The starting design is a 63-residue helical minibinder against a methyltransferase domain-containing protein from Enterococcaceae.

Target sequence: MLKKKKDYGREFLEAHLELFLCPKCQSKFKEVRGNTMICLSNHQYDLSKKGTIHFPNHHLTSDYDKEMLLSRRKMIQNGLYQKLEERLTSYIEEVGEELTVVDMGCGEGSFVNRLSQQLSDTTVWTGFDLSKDGVQLASDFSSDAFFFIGDVTQMPFQNESIDILLNIFSPSHYEEMSRVLKKTGLIIKVIPESGYLKEMREIFYQDNVEKQNYSNENVYEKFKKDVQLISEERVTYRFPVVHKDYEDILKMSPIHWGATSEAKEYAKDHPFKQLTIDVKILIGKKQ

Starting design: DKKRREALRLIEKELKDPDYSEKAFRFLRQLKRYVKRAKDSPELDYYIEKLFNFFPFPPEFKR

Modelled complex:
């Protein structure tokens, strides 16, 4: 009988039960019974048909736009972030093998899938997001990674259990990150730089210079305040825009949310020929 | 306190922008609720970073 997505999820939980901590009561998990993970206080977390777990206790009040996630997945698969991924792969490879790596805010899971394919198969990969649509899309990959619906403010991980926390274009909760990270572990955070997606900002906001500008100053200074910064690298390159990708490029990010209808129609009719990726990789240790 | 009030002030400013889409307003209204309900400083900082990631955002927000 062929294994189902749920069976792969169960096997992950059975192999890595000691990685997890109940986010409701902070007790350890004692067993996986059937397709249910049970903590010492008898809180239960069921595997879905897709082999994922929903850890937050309350209803999610907002969803990611699924169309945006699909367009983003397609552009990642077309190599939009390939040079960034190469740098991330190099940093993770330098740490070693047999790691536990978590992608906090994994979205639709492409970074986990693509990075794990480039690194040692002895490394354990897991990722989570609040987006049910994102996590369901992530679970469709045929990787060994485990994806779950989770909240960065209440991560379901044991203290000092994670070797690398990836935080790619996602907000941080530095207290929880410090709690779950090993003393020797690393935080790898990716934030936009001022040139990130500038062609989109310029075309959507031609008449509004304030909306064209972006600064990572507040996020960068917060990282340095709460984390011991070890190194940083700015990664800047241009991605050629071909006709078949243009619609997905316009949809893949919320940049257009503040644009007039006229600006949106103009952007559709006047394709730009390149898209700038301009990001900063921040590597730090807990203080 | 000061961080919460300043975050709420910026969200209210953005909610008055006539050009934002319904999706942007839904995001901003939801973020407003999270900022109001944030239990401690680390949680508030998490939601403020979410606001900073919202384009466009003034670079001068201080904690």
């Amino acid at each position: 009988m062929l294994k189902k997505k749920k069976d792969y999820g169960r096997e992950f939980l059975e192999a890595h039960l000691e990685l997890f901590l109940c986010p409701k009561c902070q007790s350890k998990f004692k067993e996986v019974r059937g397709n249910t993970m049970i903590c010492l206080s008898n809180h239960q977390y069921d595997l879905s048909k897709k082999g994922t777990i929903h850890f937050p206790n309350h209803h999610l009040t907002s969803d990611y736009d699924k169309e945006m996630l699909l367009s983003r997945r397609k552009m990642i698969q077309n190599g939009l972030y390939q040079k960034l991924e190469e740098r991330l792969t190099s940093y993770i490879e330098e740490v070693g093998e047999e790691l536990t790596v978590v992608d906090m805010g994994c979205g639709e899971g492409s970074f986990v899938n693509r990075l794990s394919q480039q690194l040692s198969d002895t490394t354990v990969w897991t990722g989570f997001d609040l987006s049910k649509d994102g996590v369901q899309l992530a679970s469709d990959f045929s990787s060994d990674a485990f994806f779950f619906i989770g909240d960065v403010t209440q991560m379901p991980f044991q203290n000092e259990s994670i070797d690398i926390l990836l935080n790619i274009f996602s907000p941080s909760h530095y207290e929880e990150m410090s709690r779950v990270l090993k003393k020797t572990g690393l935080i790898i955070k990716v934030i936009p730089e001022s040139g990130y997606l500038k062609e989109m900002r310029e075309i959507f906001y031609q008449d509004n210079v304030e909306k064209q500008n972006y600064s990572n100053e507040n996020v960068y200074e917060k990282f340095k305040k709460d984390v011991q910064l070890i190194s940083e690298e700015r990664v800047t390159y241009r991605f050629p825009v071909v006709h078949k990708d243009y619609e997905d490029i316009l949809k893949m990010s919320p940049i257009h949310w503040g644009a007039t209808s006229e600006a949106k129609e103009y952007a559709k009719d006047h394709p730009f020929k390149q898209l700038t990726i301009d990001v900063k990789i921040l590597i730090g240790k807990k203080q | 306190d000061k961080k919460r009030r300043e975050a709420l002030r910026l969200i209210e400013k953005e909610l008055k922008d006539p050009d934002y889409s319904e999706k942007a307003f839904r995001f901003l209204r939801q973020l407003k609720r999270y900022v109001k309900r944030a239990k401690d400083s680390p949680e508030l900082d998490y939601y403020i970073e979410k606001l900073f990631n919202f384009f466009p955002f003034p670079p001068e927000f201080k904690r």

The binder's third helix lies along the target loop around P171, with binder Y46 resting against the loop and binder E49 forming a salt bridge to target K189. Binder S21, K23, A24 and F27 gather around target W257. All structures and binding outcomes here are computer predictions, not measurements. Each mutant is built from and compared with the reference, the best design so far.

## Mutant 1: K23R and E43K

Together, K23R and E43K are predicted to be deleterious. Binder K23 forms a salt bridge with target D65; arginine stays against target D65 and W257 but trades that bridge for a hydrogen bond to the backbone of target D63. Binder K43 leans on target T153, while binder Y46 loses target H173. The lost bridge may matter, but either replacement could be responsible.

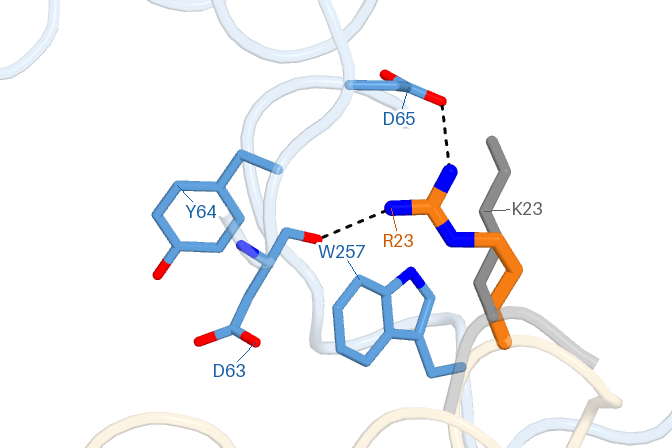
K23R near target D63, Y64, D65 and W257, with the old side chain gray, the new one orange and target residues blue. The close-ups each come from a single predicted structure, whose polar contacts are dashed; the text follows the consensus of the predictions, so the two can differ.

## Mutant 2: Y34Q and P42G

With Y34Q and P42G, predicted affinity increases. Binder Y34 only grazes target T61, and glutamine finds no lasting partner. Near the start of helix 3, glycine gives up most of proline's contact with target H173 and E175, while binder E43 settles against target T153. Removing the rigid proline may let the helix adjust, though the contacts do not clearly explain the gain. Both replacements enter the reference.

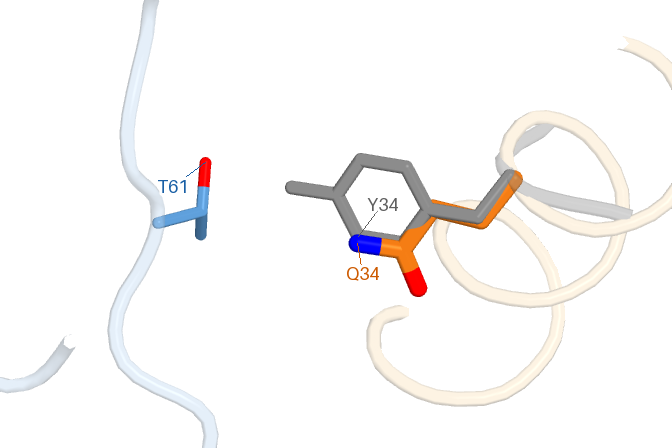
Y34Q beside target T61.

## Mutant 3: P56F and P58T

The pair P56F and P58T is predicted to be neutral. In the binder's tail loop, position 56 moves from target I255 to target P192, Y196 and Y214, while position 58 lets go of Y214. The new aromatic packing may simply offset what is lost. The reference stands.

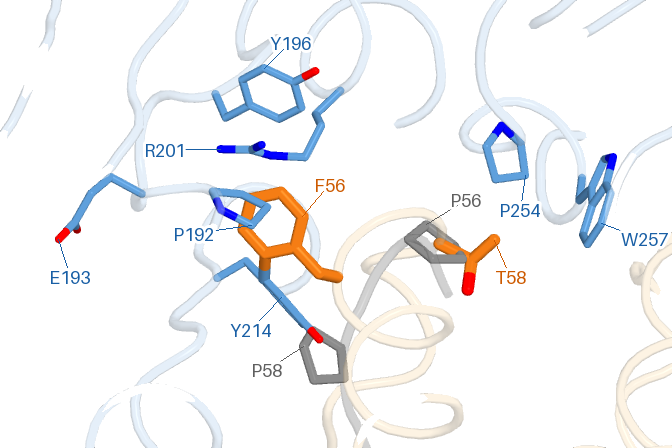
P56F and P58T near target P192, Y196 and Y214, with the old binder laid onto the new pose.

## Mutant 4: E43L and K50R

Predicted affinity decreases with E43L and K50R. Both helix 3 positions keep their partners: leucine touches target T153, and arginine retains the salt bridge to target D63 and the contact with target P171. These contacts leave the decline unexplained, and neither replacement is kept.

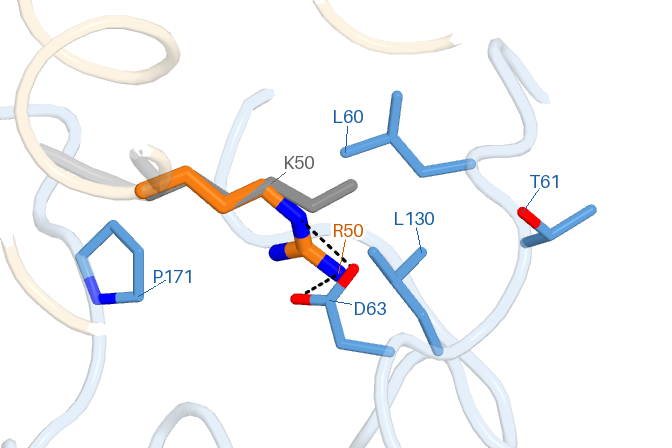
K50R among target T61, D63, L130 and P171.

## Mutant 5: D40V and E49G

Combining D40V with E49G is predicted to be severely damaging, and the binder can no longer be placed reliably. Valine removes a negative charge near target E175, which should ease repulsion. Glycine, however, deletes a side chain that touches target P171 and V219, pairs with target K189 and hydrogen-bonds to the backbone of target S172. That loss seems the likelier cause.

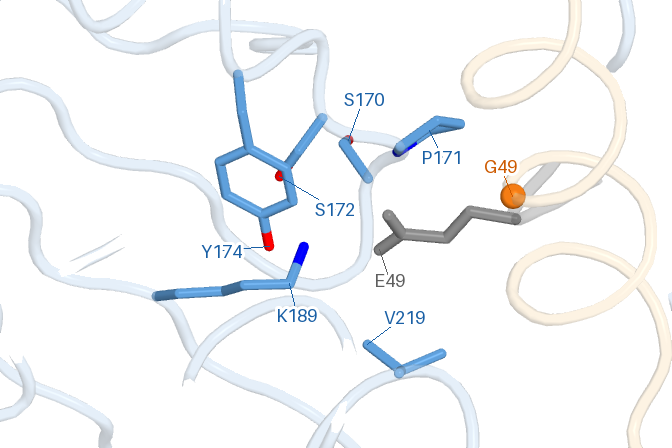
E49G with target P171, S172, K189 and V219.

## Mutant 6: K23R and E49F

K23R with E49F is predicted to be strongly deleterious, leaving no dependable binding arrangement. Phenylalanine offers bulk but cannot accept glutamate's hydrogen bond from target S172, so it plausibly suits this polar spot poorly. K23R may add to the cost.

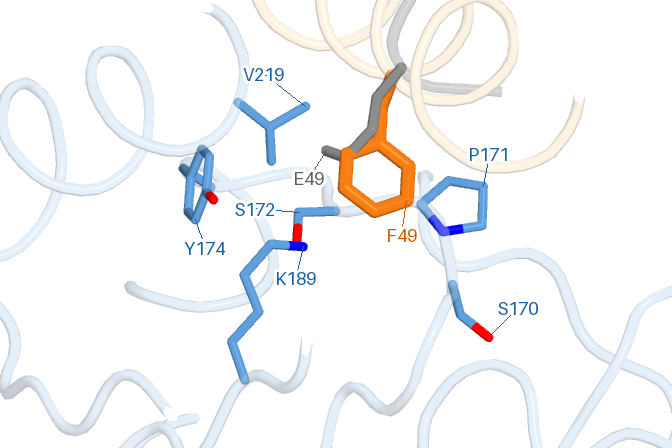
E49F facing target S172, Y174 and K189.

## Mutant 7: D17T and P58T

D17T and P58T are predicted to be tolerated, without gain. Binder T17 loses aspartate's salt bridge to target K211. Binder T58 exchanges proline's contact with target Y214 for a hydrogen bond to the backbone of target S215. The old contacts appear dispensable or compensated, and the reference is unchanged.

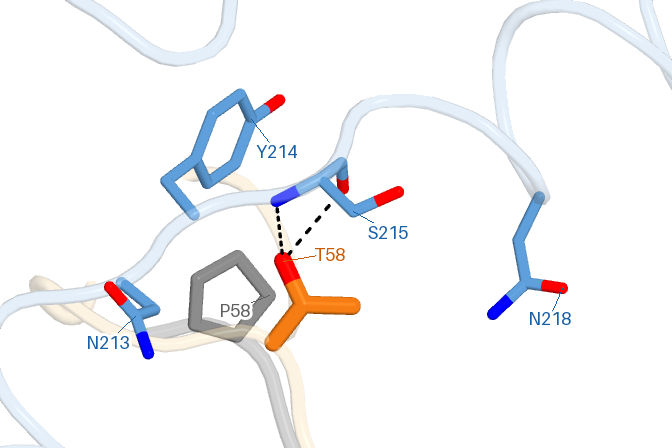
P58T near target Y214, S215 and N218.

## Mutant 8: Y20D and F57L

Introducing Y20D and F57L decreases predicted affinity. Binder Y20 rests on target G258, whereas aspartate forms a salt bridge with target K211, as does binder E14. Binder F57 lies against target R201, Y205 and K211, but leucine holds none of them. The new charge pairs apparently cannot replace the broad surfaces of the aromatic rings.

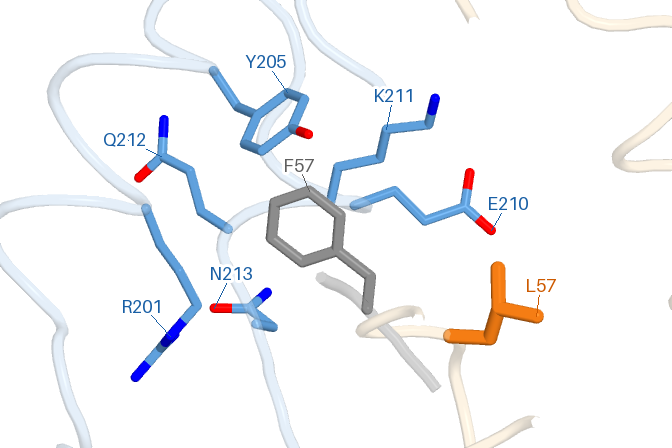
F57L beside target R201, Y205 and K211.

## Mutant 9: S21I and E49Y

Predicted affinity decreases sharply for S21I with E49Y, and no trustworthy complex emerges. In the reference, binder S21 touches target W257 and shares a backbone hydrogen bond with it, which a branched isoleucine could disturb. Tyrosine may also be too large to reproduce glutamate's fit beside target S172.

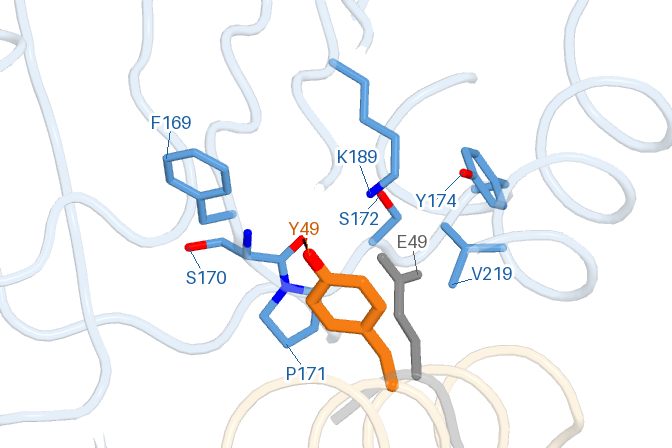
E49Y among target F169, S172, K189 and V219.

## Mutant 10: E49Q and F57M

The replacements E49Q and F57M are predicted to be highly damaging, with the binder's placement left uncertain. Glutamine keeps glutamate's length but lacks the charge that pairs with target K189, and methionine removes the ring lying against target Y205. Because they come together, this mutant does not establish that the charge is essential.

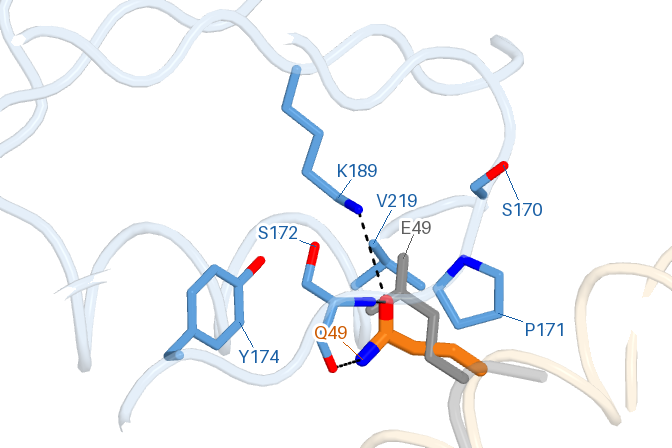
E49Q near target P171, S172 and K189.

## Mutant 11: N53L and F54Y

N53L and F54Y are predicted to be advantageous. At the end of helix 3, binder N53 only brushes the target, whereas leucine fits against target S170, P171 and V219. Binder F54 touches target Y64 alone; tyrosine also reaches target D63, S170 and P171, with a hydrogen bond to S170 and another from its own backbone to Y64. Nearby, the backbone of binder F52 gains a hydrogen bond to target Y214, and binder F55 meets target W257.

Leucine adds nonpolar surface and tyrosine adds a hydroxyl while preserving the ring, so better packing and polar anchoring may both contribute. This mutant becomes the reference.

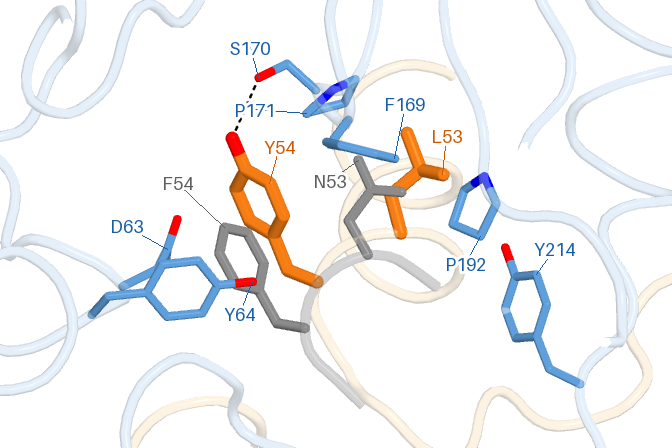
N53L and F54Y with target D63, Y64, S170 and P171.

## Mutant 12: Y20F and P56F

A large decrease in predicted affinity follows Y20F and P56F. Binder F20 keeps target G258 but loses target K211. Binder P56 nestles against target P254, I255 and W257, its backbone bonded to target R201; phenylalanine keeps I255 but otherwise turns to target P192, Y196 and Y214. The binder shifts, and its F52 and Y54 lose their hydrogen bonds. P56F was tolerated in mutant 3, so the cost may reflect the newer interface, Y20F or both.

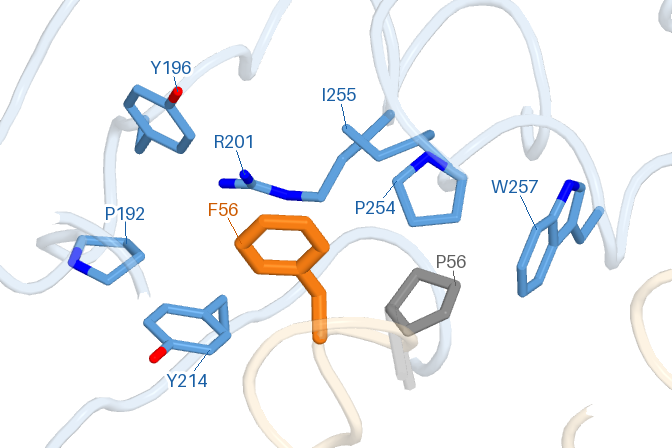
P56F among target P192, Y196, R201, Y214 and I255.

## Mutant 13: F27L and F55Y

F27L plus F55Y is predicted to be markedly deleterious. Both positions still touch target W257, and position 27 keeps target D63. Elsewhere, binder E49 loses its hydrogen bond to target S172, and binder Y54 loses those to target Y64 and S170. Reshaping the packing around the tryptophan may unsettle helix 3.

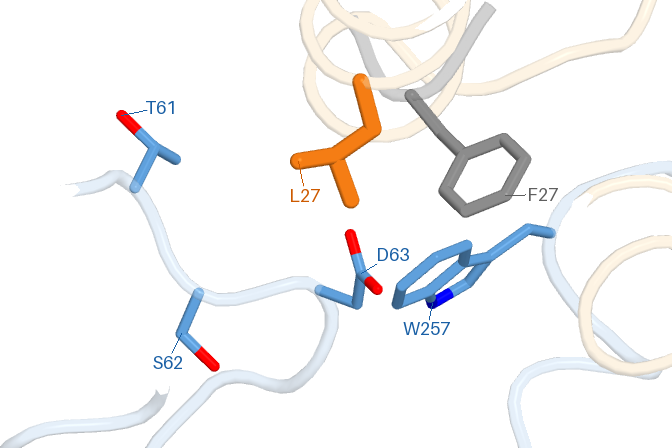
F27L beside target D63 and W257.

## Mutant 14: E49N and P59M

Predicted affinity is about unchanged with E49N and P59M, and neither is adopted. Binder position 59 makes no persistent contact either way. Asparagine gives up the salt bridge to target K189 and the contact with target V219, yet keeps target P171 and the hydrogen bond to the backbone of target S172. That bond may matter more than charge. Glutamine could in principle make it too, but mutant 10 differs in side-chain length, accompanying replacement and reference.

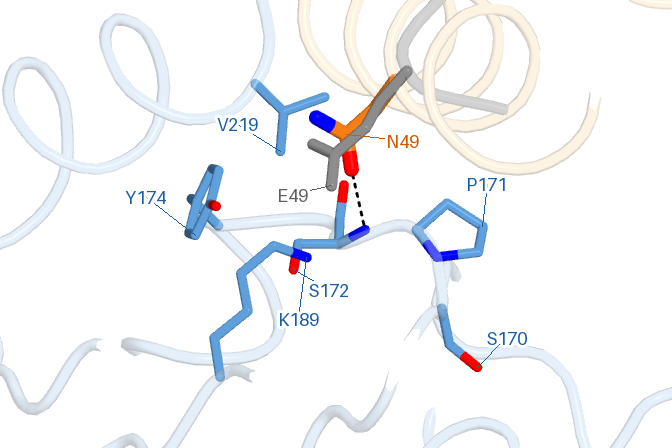
E49N with target P171, S172, K189 and V219.

## Mutant 15: Y46M and L53V

Y46M and L53V are predicted to be damaging. Methionine preserves most of tyrosine's contacts but misses target H173. The shorter valine keeps target V219 and touches target P192, but leaves target S170 and P171. Thinner coverage of this target loop is a plausible cause, as is valine's weaker preference for helices.

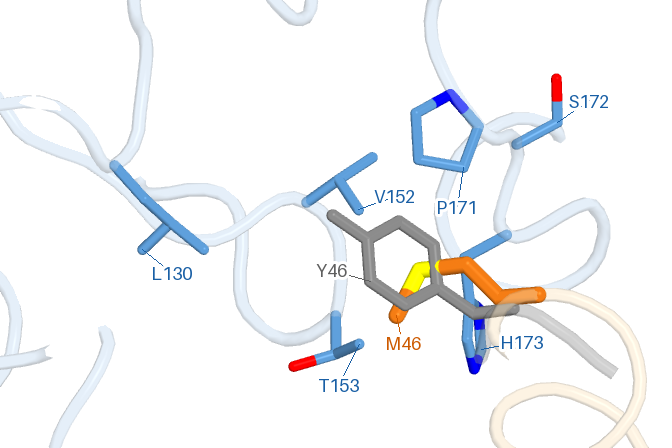
Y46M against target V152, T153, P171, S172 and H173.

## Mutant 16: D17E and G42F

The combination of D17E and G42F is predicted to be neutral. Despite keeping its charge, binder E17 loses the salt bridge to target K211. Binder F42 covers target H173 and E175, where glycine makes hardly any contact. The changes may cancel or both matter little, and the reference stays.

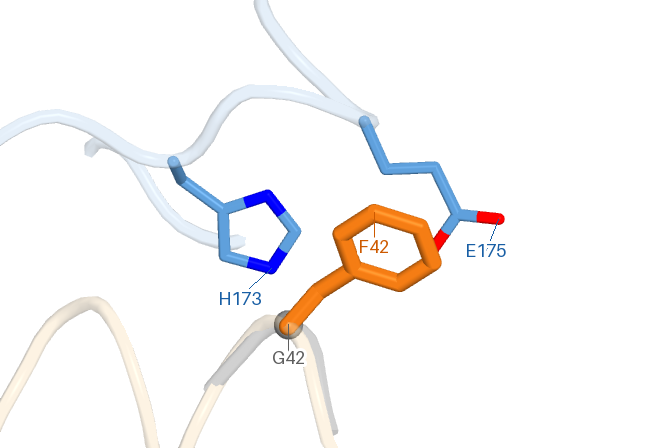
G42F next to target H173 and E175.

## The final design

The best design overall is mutant 11, carrying Y34Q, P42G, N53L and F54Y. It is predicted to bind far better than the start, with a confidently modelled interface.

Final sequence: DKKRREALRLIEKELKDPDYSEKAFRFLRQLKRQVKRAKDSGELDYYIEKLFLYFPFPPEFKR

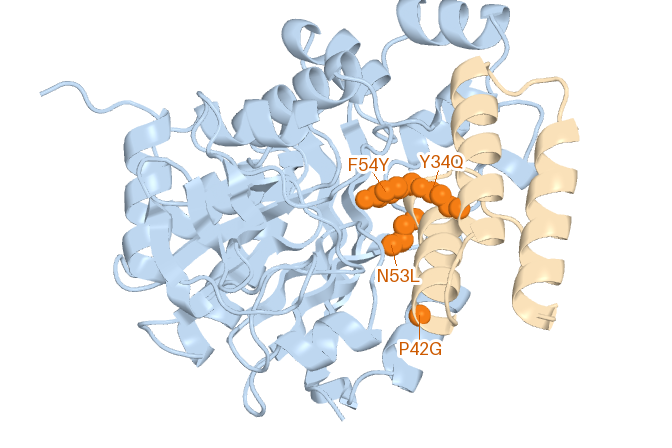
The final complex, with the target pale blue, the binder pale orange and side chains that differ from the start as orange spheres.

The predictions favor a third helix that closely covers target S170 to H173. On the binder, that means tyrosine at 46, leucine at 53, a hydrogen-bonding tyrosine at 54, and a residue at 49 that bonds to the backbone of target S172: glutamate or, in the final background, asparagine. They also favor keeping binder F27, F55 and P56 around target W257, an aromatic ring at binder 57, and binder K23 and K50 opposite target D65 and D63.

Binder positions 17, 42, 58 and 59 appear more permissive. Glycine or aromatics at binder 49, smaller side chains at its main packing positions, and changes around target W257 that disturb helix 3 look best avoided, though each is inferred from paired replacements.